Q: What is the target, and where does the antibody sit?

A: It is a CZB domain-containing protein from Neisseriales, possibly just one domain of it. The antibody Fv covers a mostly helical surface and adjoining loops. All structures and outcomes here are model predictions, plausible but unmeasured.

Q: The target sequence is: MAKQTERTSRATSLRGFCEVAKVDHLLFKLRVYRVLFGLSKESADDFADHTACRLGKWYYEGEGQHYHDLPGYEQMNTPHLMLHQAVQDSLRLSQQGKRREALAAVRNMEKAGHAVLASLEKMAQAGELAATGK

The starting design is: VH: QVQLVQSGAEVKKPGASVKVSCKASGYNITYYLTHWVRQAPGQRPEWMGWIQPFNGSTKYSQKFQDRVNLTRDTSASTVFMELINLRFEDTAIYYCIRNDEVNPWGQGTLVTVSS VL: EIVLTQSPLSLPVTLGQPASISCRSSQDLLFYDEYDALNWFQQRPGQSPRRLIYKASNRDSGVPDRFSGSGSGTDFTLRISRVEAEDIGVYYCMQSLQSPYTFGQGTRLEIK

A model of the two together, with the target as the first chain:
Amino acid sequence: MAKQTERTSRATSLRGFCEVAKVDHLLFKLRVYRVLFGLSKESADDFADHTACRLGKWYYEGEGQHYHDLPGYEQMNTPHLMLHQAVQDSLRLSQQGKRREALAAVRNMEKAGHAVLASLEKMAQAGELAATGK
Amino acid sequence: QVQLVQSGAEVKKPGASVKVSCKASGYNITYYLTHWVRQAPGQRPEWMGWIQPFNGSTKYSQKFQDRVNLTRDTSASTVFMELINLRFEDTAIYYCIRNDEVNPWGQGTLVTVSS
Amino acid sequence: EIVLTQSPLSLPVTLGQPASISCRSSQDLLFYDEYDALNWFQQRPGQSPRRLIYKASNRDSGVPDRFSGSGSGTDFTLRISRVEAEDIGVYYCMQSLQSPYTFGQGTRLEIK
């Protein structure tokens, strides 16, 4: 009884964090587009690396370590790094006037971001499945 | 250039242990999972586990979980695989692998278990 | 654990002819709605395995275009359009969907 309740609560907390992380990803991407369209004064240095963002802190230092056995956990590592690298590339290439290369980096940002979202959803689903005992 | 260089071949007796090193160059090891895979003569490769060098967390195959220990030294850009209580069937080539789309493998370390 | 079954296990071919290798998975390898987590490796005699194909159909850097991967879900194929002498070796499929990561039995490609 207490263990089943605890599993359900943990699954709900994981789902909650994953949904927040998905929103963070969207907002992070919007910040990039605002800079690229000249609507923001931010530079590449204002964007956190993959270890310092909320998802990164959770993953490397925080509660994420509890979930390292779940499907999606290990698959998130590389696309999360690549997302942040693509953000840096797009902003720096744009500042250098290398518009074609900056757009290629934006495409990489979109691909990596989609993979991060897929990994988060896989983890949330796996956590929920484990809570049902299946 | 991204490269994984492993320690040299080892000959061990049954019951001993072995520790294989895997030194990375050209990248930051804390950014990637490092996997270990072994291949016995004439057999398919067999996944042993991974380590996240950033925080030292690990995941092991059920087959090896009682005998394998993965560690790292981030200042030396190196990961280690230790296998204890060696048996004749542990004779194999052991590989470290970076987990990404490039997916480079170390050159392999032959471990021979012989009496 | 996910079982991968390759066929054939031995594949004698004449130089210049095509070759095909099948890999069947005990489970669907689709990662969410993104990609099939199926990889193909080549192991030449005396060498470490080398990845040829990832995500079912993407060629790795430096892999000749005569190698191609196809399939989805549980059924996958590696095709070599024209076999060359350097292609001799053992080919493995490998799933990276979930641990423990597993390999097929291998297909030994030999020149007839």

How do the chains share the site?

A: Numbering runs sequentially along each chain, and antibody residues are marked heavy or light. The heavy loops cover target His50, Tyr60, Asn77 and Leu81, while light CDR-L1 lies along the helix from His114 to Lys122. Both chains hydrogen-bond to target Glu74. Each step is compared with the incumbent, the best design so far.

Q: We begin with heavy phenylalanine 54 to tyrosine and light serine 96 to aspartate. The phenylalanine rests on target Thr51 and Tyr60; the serine makes a backbone hydrogen bond to Gln75. Does this cost any predicted binding?

A: No, it gains binding, and both mutations are kept. Heavy Tyr54 retains the packing and hydrogen-bonds to target Glu61, while light Asp96 only grazes Gln75. A hydroxyl reaching a carboxylate is a plausible reason, though neither mutation is tested alone.

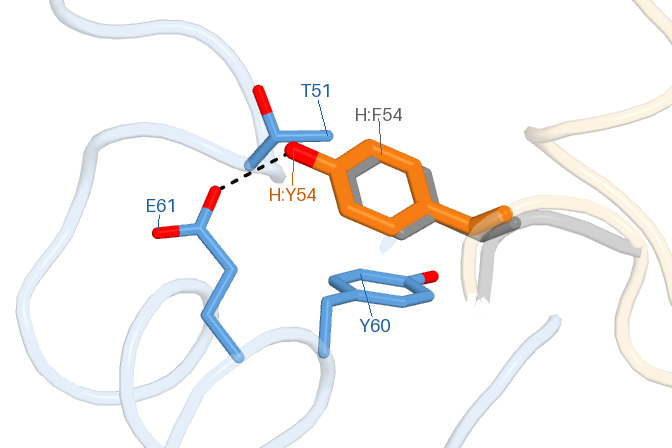
Heavy phenylalanine 54 to tyrosine beside target Thr51, Tyr60 and Glu61, with the old side chain gray, the new one orange and target residues blue. Each close-up shows one of several predicted models, with close polar atoms joined by dashes; only those that persist from model to model count as bonds in the text.

Q: Take heavy tyrosine 31 to isoleucine and light tyrosine 35 to glutamate. The first lies against target His50 and Leu81, with a backbone hydrogen bond to Asn77; the second brushes Gln75. What happens to the complex's predicted strength?

A: It falls sharply, so the incumbent stays. Heavy Ile31 keeps the same partners, light Glu35 has no lasting contact, and light Glu34 leaves target Ala118. Added charge in the already acidic CDR-L1 may unsettle that loop.

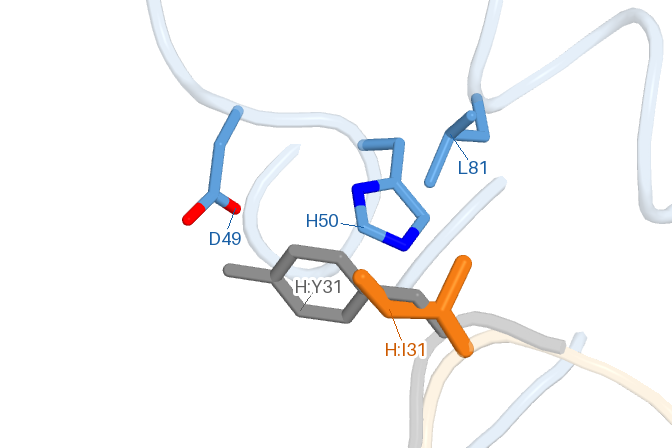
Heavy tyrosine 31 to isoleucine near target Asp49, His50 and Leu81.

Q: Characterise the predicted effect of heavy tyrosine 31 to serine with heavy tyrosine 54 to leucine. These rings cover target His50 and Leu81, and Thr51, Tyr60 and Glu61, respectively.

A: Strongly unfavourable, and both are dropped. The model cannot place the antibody reliably. Removing both rings may strip too much packing, and leucine cannot hydrogen-bond to target Glu61.

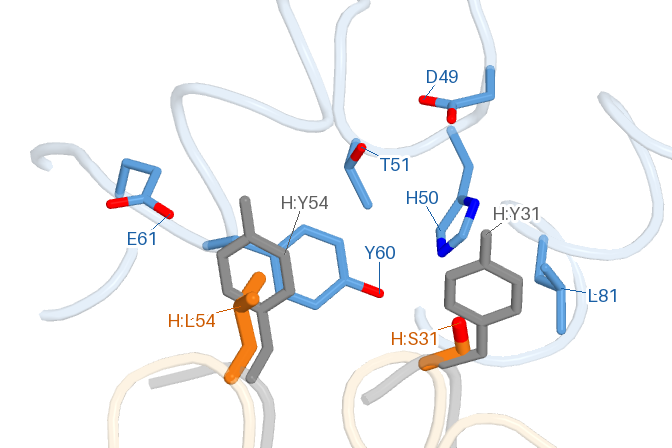
Heavy tyrosine 31 to serine and tyrosine 54 to leucine near target His50, Thr51, Tyr60, Glu61 and Leu81.

Q: Heavy Tyr32 touches target Leu81; light Phe31 nestles among Gly72, Gln75, Ala118, Ser119 and Lys122. Is predicted binding preserved, improved or reduced by heavy tyrosine 32 to aspartate with light phenylalanine 31 to isoleucine?

A: Greatly reduced, and neither is kept. No dependable binding geometry emerges. A short carboxylate may suit the hydrophobic target Leu81 poorly, but this pair cannot apportion the loss.

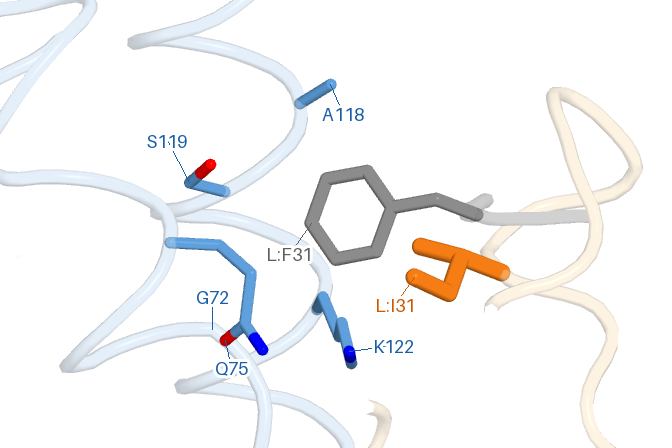
Light phenylalanine 31 to isoleucine among target Gly72, Gln75, Ala118, Ser119 and Lys122.

Q: Heavy Thr30 just skims target Tyr60. Does heavy threonine 30 to valine cost anything in predicted binding?

A: Yes, binding suffers, so threonine stays. Valine skims the same residue; heavy Leu33 loses target Asn77, while heavy Trp50 and Thr58 gain His68. These shifts offer no clear explanation, though the threonine hydroxyl might help shape the loop.

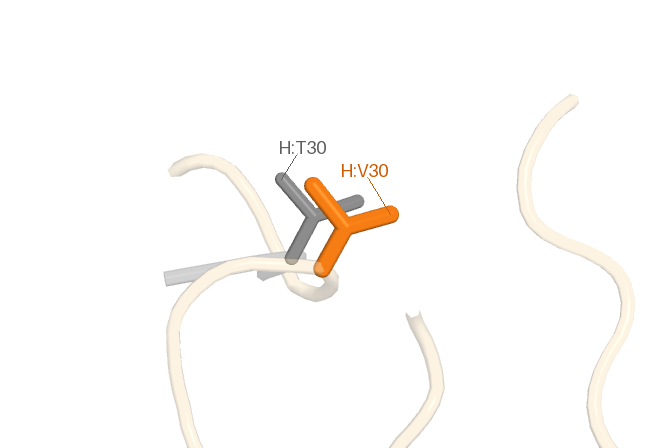
Heavy threonine 30 to valine, with no target residue near enough to draw.

Q: Consider heavy tyrosine 31 to leucine and light glutamate 34 to aspartate. The tyrosine covers target His50 and Leu81; the glutamate hydrogen-bonds to His114 and lies against Ala115 and Ala118. How does the modelled complex fare?

A: It weakens, and the incumbent stands. Heavy Leu31 keeps the tyrosine's partners. The shorter light Asp34 touches only target His114, whose hydrogen bond passes to light Asp33. Either the lost reach or a poorer leucine fit could matter.

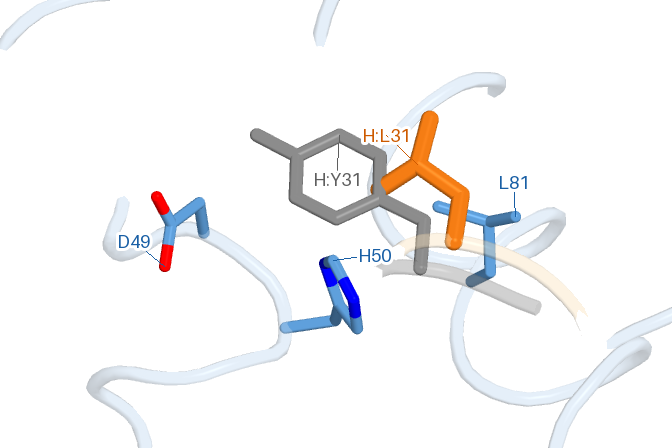
Heavy tyrosine 31 to leucine near target Asp49, His50 and Leu81.

Q: How would you characterise the predicted effect of heavy tyrosine 54 to lysine with light aspartate 33 to glycine? The tyrosine engages target Thr51, Tyr60 and Glu61; the aspartate grazes His114.

A: Very unfavourable, so both are discarded. The antibody's placement becomes uncertain. Lysine could in principle pair with target Glu61, but it lacks a flat packing face, and glycine may loosen CDR-L1.

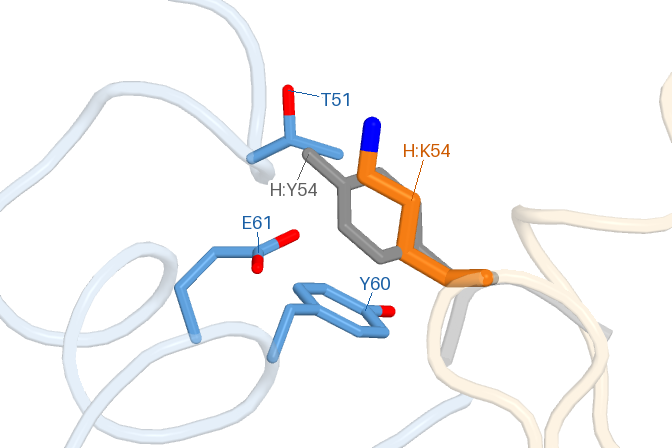
Heavy tyrosine 54 to lysine beside target Thr51, Tyr60 and Glu61.

Q: In the incumbent, heavy Asn99 has no persistent target contact and light Tyr35 brushes Gln75. Do heavy asparagine 99 to aspartate and light tyrosine 35 to histidine preserve, improve or reduce predicted binding?

A: They improve it, and both join the incumbent. Heavy Asp99 makes a backbone hydrogen bond to target Thr78, as the asparagine does in the starting design. Light His35 has no stable contact, and light Glu34 loses its hydrogen bond to target His114. CDR-H3 may be better seated, but the credit cannot be divided.

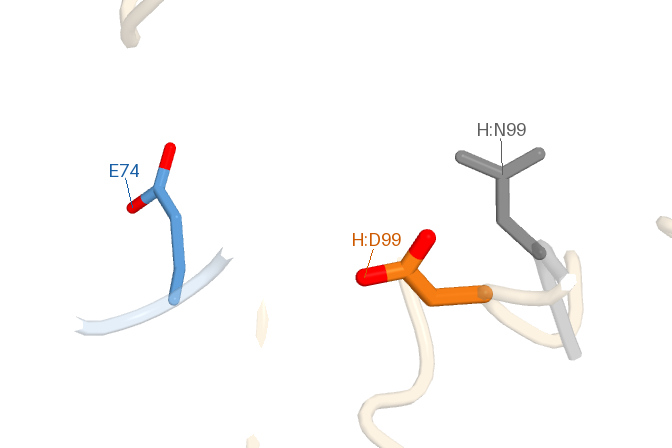
Heavy asparagine 99 to aspartate near target Glu74.

Q: Light Ser99 lightly touches target Glu74. Is there a predicted cost to light serine 99 to arginine?

A: Yes, a large one, and serine stays. The model finds no convincing arrangement of the complex. Despite the attractive opposite charge, arginine is probably too bulky where heavy Trp50 and light Tyr101 already surround target Glu74.

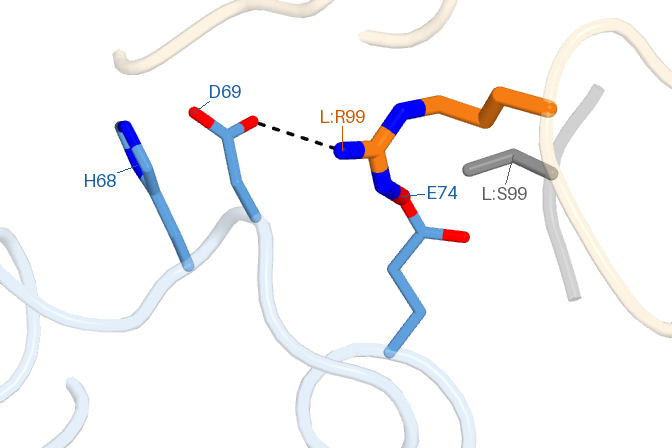
Light serine 99 to arginine near target His68, Asp69 and Glu74.

Q: Heavy Ser57 only just reaches target Gln65. What does heavy serine 57 to leucine do to the complex's predicted strength?

A: It strengthens it, and leucine is carried forward. It settles against target Gln65, His68 and Tyr73, and heavy Glu101 gains contact with Met82. The larger nonpolar side chain probably fills space that serine leaves open beside the two target rings.

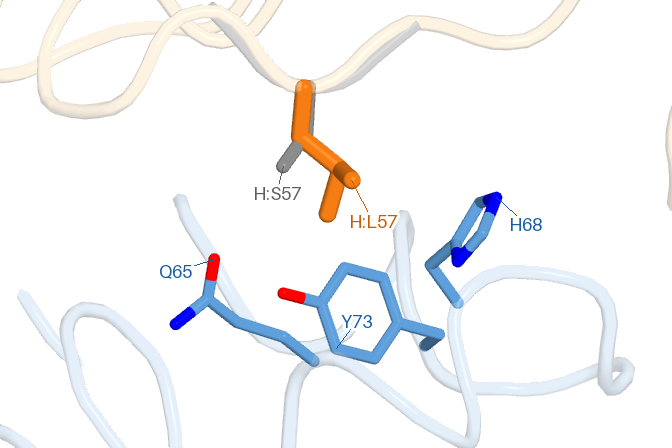
Heavy serine 57 to leucine beside target Gln65, His68 and Tyr73.

Q: Characterise the predicted effect of light leucine 30 to asparagine with light glutamate 34 to aspartate. The leucine has no regular target contact; the glutamate lies on His114, Ala115 and Ala118.

A: Roughly neutral, so the incumbent remains. Light Asn30 also makes no lasting contact. Light Asp34 gives up target Ala118 but hydrogen-bonds to His114, perhaps an even trade. This hints that heavy Leu31 contributes to the earlier loss with this aspartate, although the background differs.

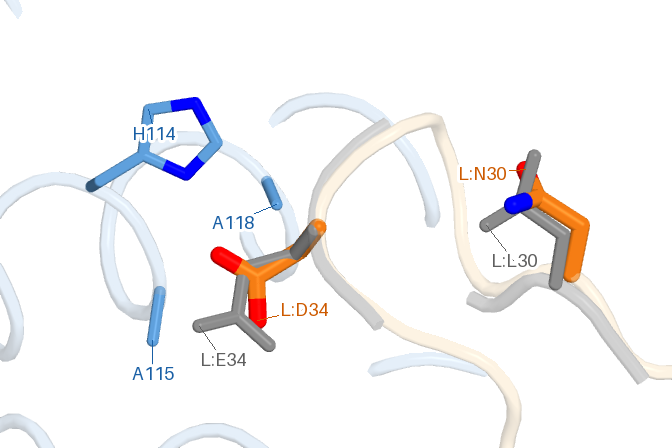
Light glutamate 34 to aspartate and leucine 30 to asparagine, with target His114, Ala115 and Ala118.

Q: Heavy Leu57 contacts target Gln65, His68 and Tyr73, and light Phe31 spans from Gly72 and Gln75 to the helix bearing Ala118. Is modelled binding preserved, improved or reduced by heavy leucine 57 to methionine with light phenylalanine 31 to leucine?

A: Reduced, and neither is retained. Heavy Met57 keeps the same partners, but light Leu31 holds only target Gln75. Heavy Lys59 also loses its hydrogen bond to the target Asp69 backbone. Methionine's flexibility or leucine's fit could be responsible.

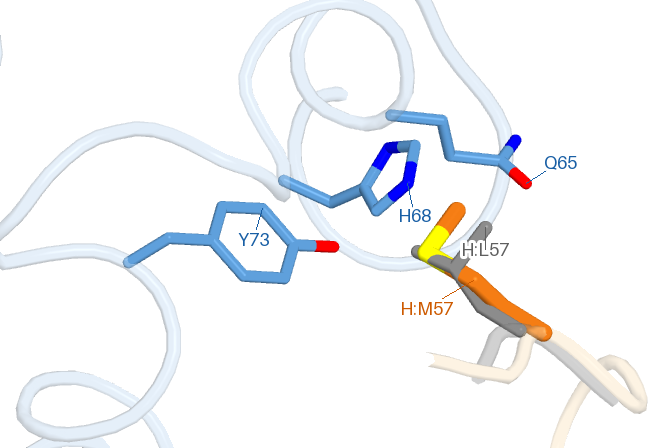
Heavy leucine 57 to methionine beside target Gln65, His68 and Tyr73.

Q: Do heavy glutamine 52 to arginine and heavy leucine 57 to lysine cost predicted binding? The glutamine rests on target Tyr60 and hydrogen-bonds to Asn77; the leucine sits against Gln65, His68 and Tyr73.

A: Yes, heavily, and the incumbent stays. No reliable placement results. Long, positively charged side chains may crowd this aromatic patch and be costly to bury.

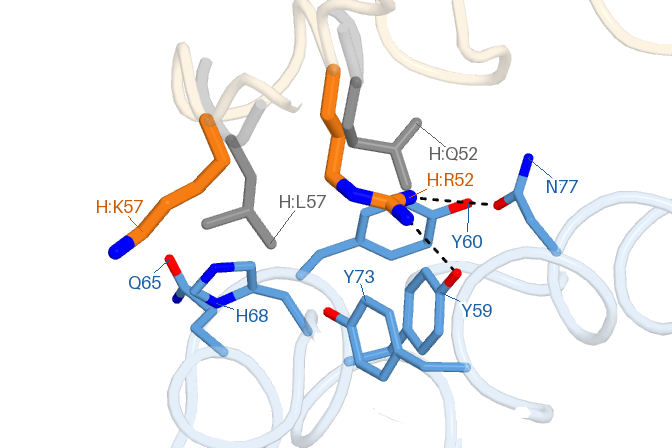
Heavy glutamine 52 to arginine and leucine 57 to lysine near target Tyr60, Gln65, His68, Tyr73 and Asn77.

Q: What do heavy tyrosine 31 to alanine and heavy tyrosine 32 to arginine do to the modelled complex's strength? Both rings touch target Leu81, and the first also covers His50.

A: Nothing notable, so the tyrosines stay. Heavy Ala31 loses target His50 but keeps Leu81 and the backbone bond to Asn77. Heavy Arg32 still meets Leu81, perhaps through its long carbon stem. Heavy Gln52 gains target Tyr73 as heavy Leu57 loses it. Neither ring seems indispensable, so their absence alone is unlikely to explain the earlier losses.

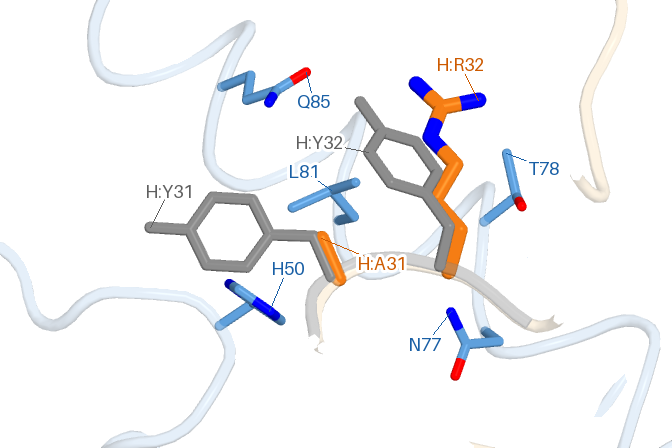
Heavy tyrosine 31 to alanine and tyrosine 32 to arginine near target His50, Asn77, Thr78, Leu81 and Gln85.

Q: Characterise the predicted effect of light phenylalanine 31 to isoleucine alone. The ring contacts target Gly72, Gln75, Ala118, Ser119 and Lys122.

A: About neutral, and phenylalanine remains. Isoleucine has no consistent contact, but light Tyr32 shifts from target Glu121 onto His114 and Ala115, possibly compensating. This points toward heavy Asp32 in the earlier pairing, though the incumbent has since changed.

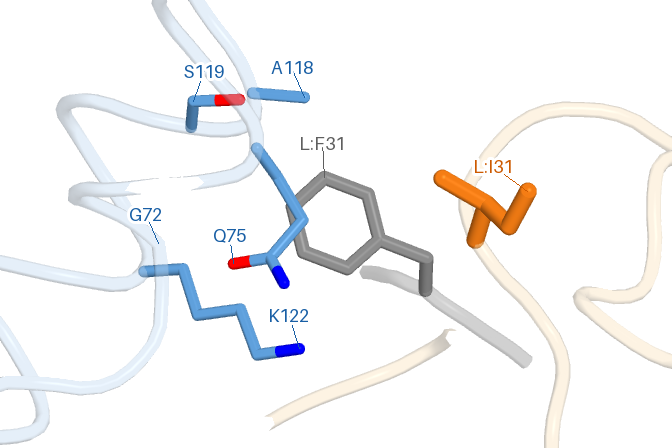
Light phenylalanine 31 to isoleucine among target Gly72, Gln75, Ala118, Ser119 and Lys122.

Q: Heavy Asp100 grazes target Thr78; light Tyr101 leans on Glu74 and hydrogen-bonds to it. Is predicted binding preserved, improved or reduced by heavy aspartate 100 to glutamate with light tyrosine 101 to leucine?

A: Reduced, so both are dropped. Heavy Glu100 merely brushes target Thr78 and Met82, light Leu101 loses Glu74, and heavy Trp50 loses Tyr73. The missing ring and hydroxyl are the likelier cause, though they are not tested separately.

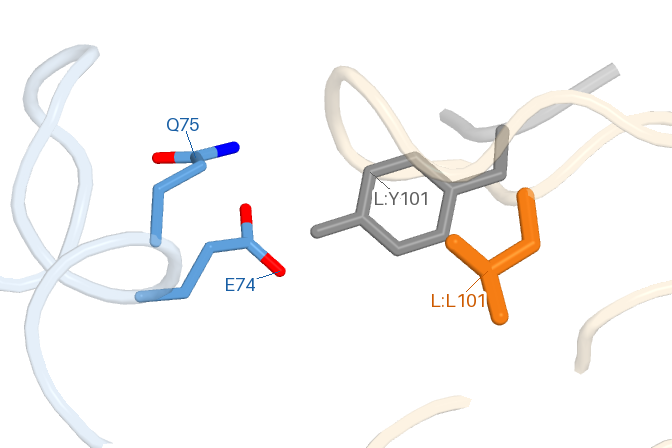
Light tyrosine 101 to leucine near target Glu74 and Gln75.

Q: Does heavy aspartate 100 to histidine, at that slight contact with target Thr78, cost any predicted binding?

A: No, binding holds about level, and the incumbent stays. Histidine only skims target Thr78 and Met82, so this position probably contributes little directly.

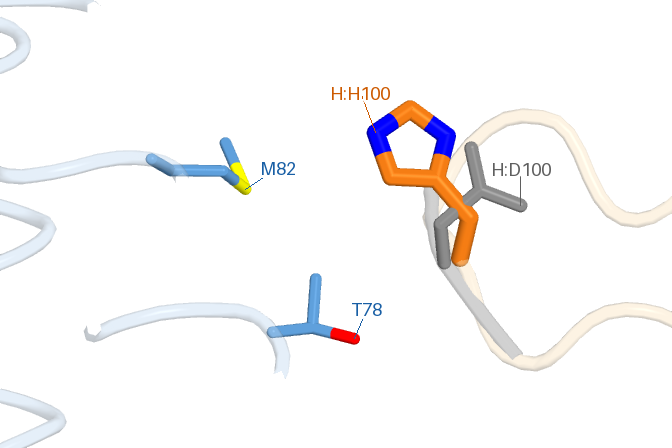
Heavy aspartate 100 to histidine near target Thr78 and Met82.

Q: Which design is best overall?

A: The one carrying heavy Tyr54, Leu57 and Asp99 with light His35 and Asp96. It is predicted to bind far better than the start, with a confidently modelled interface.

Its sequence is: VH: QVQLVQSGAEVKKPGASVKVSCKASGYNITYYLTHWVRQAPGQRPEWMGWIQPYNGLTKYSQKFQDRVNLTRDTSASTVFMELINLRFEDTAIYYCIRDDEVNPWGQGTLVTVSS VL: EIVLTQSPLSLPVTLGQPASISCRSSQDLLFYDEHDALNWFQQRPGQSPRRLIYKASNRDSGVPDRFSGSGSGTDFTLRISRVEAEDIGVYYCMQDLQSPYTFGQGTRLEIK

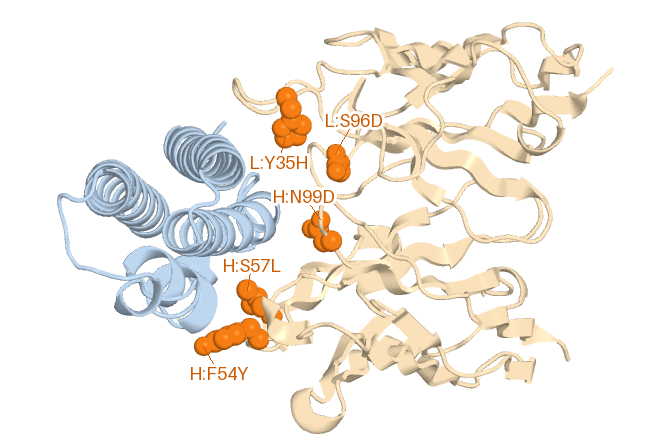
The final complex, with the target pale blue, the antibody pale orange and side chains that differ from the start as orange spheres.

Q: What does this target want from a binder?

A: The predictions favour hydrogen-bonding aromatics beside its acidic residues: heavy Trp50 and light Tyr101 at target Glu74, and heavy Tyr54 across Thr51, Tyr60 and Glu61. Heavy Lys59 adds a salt bridge to Glu74, and heavy Gln52 supplies a neutral polar partner for Asn77. The clearest single gain is nonpolar leucine at heavy 57, against target Gln65, His68 and Tyr73.

Backbone hydrogen bonds link heavy 31 to target Asn77, heavy 99 to Thr78, and light 96 and 97 to Gln75. Heavy 31 and 32 cover target Leu81, and light 31 to 34 line the His114 helix, but both stretches accept some substitutions, as does heavy 100.

The predictions argue against arginine at light 99 and valine at heavy 30. With less certainty, since the mutations come in pairs, they disfavour positive charges at heavy 52, 54 and 57, acids at heavy 32 and light 35, and losing the rings at heavy 54 or light 101.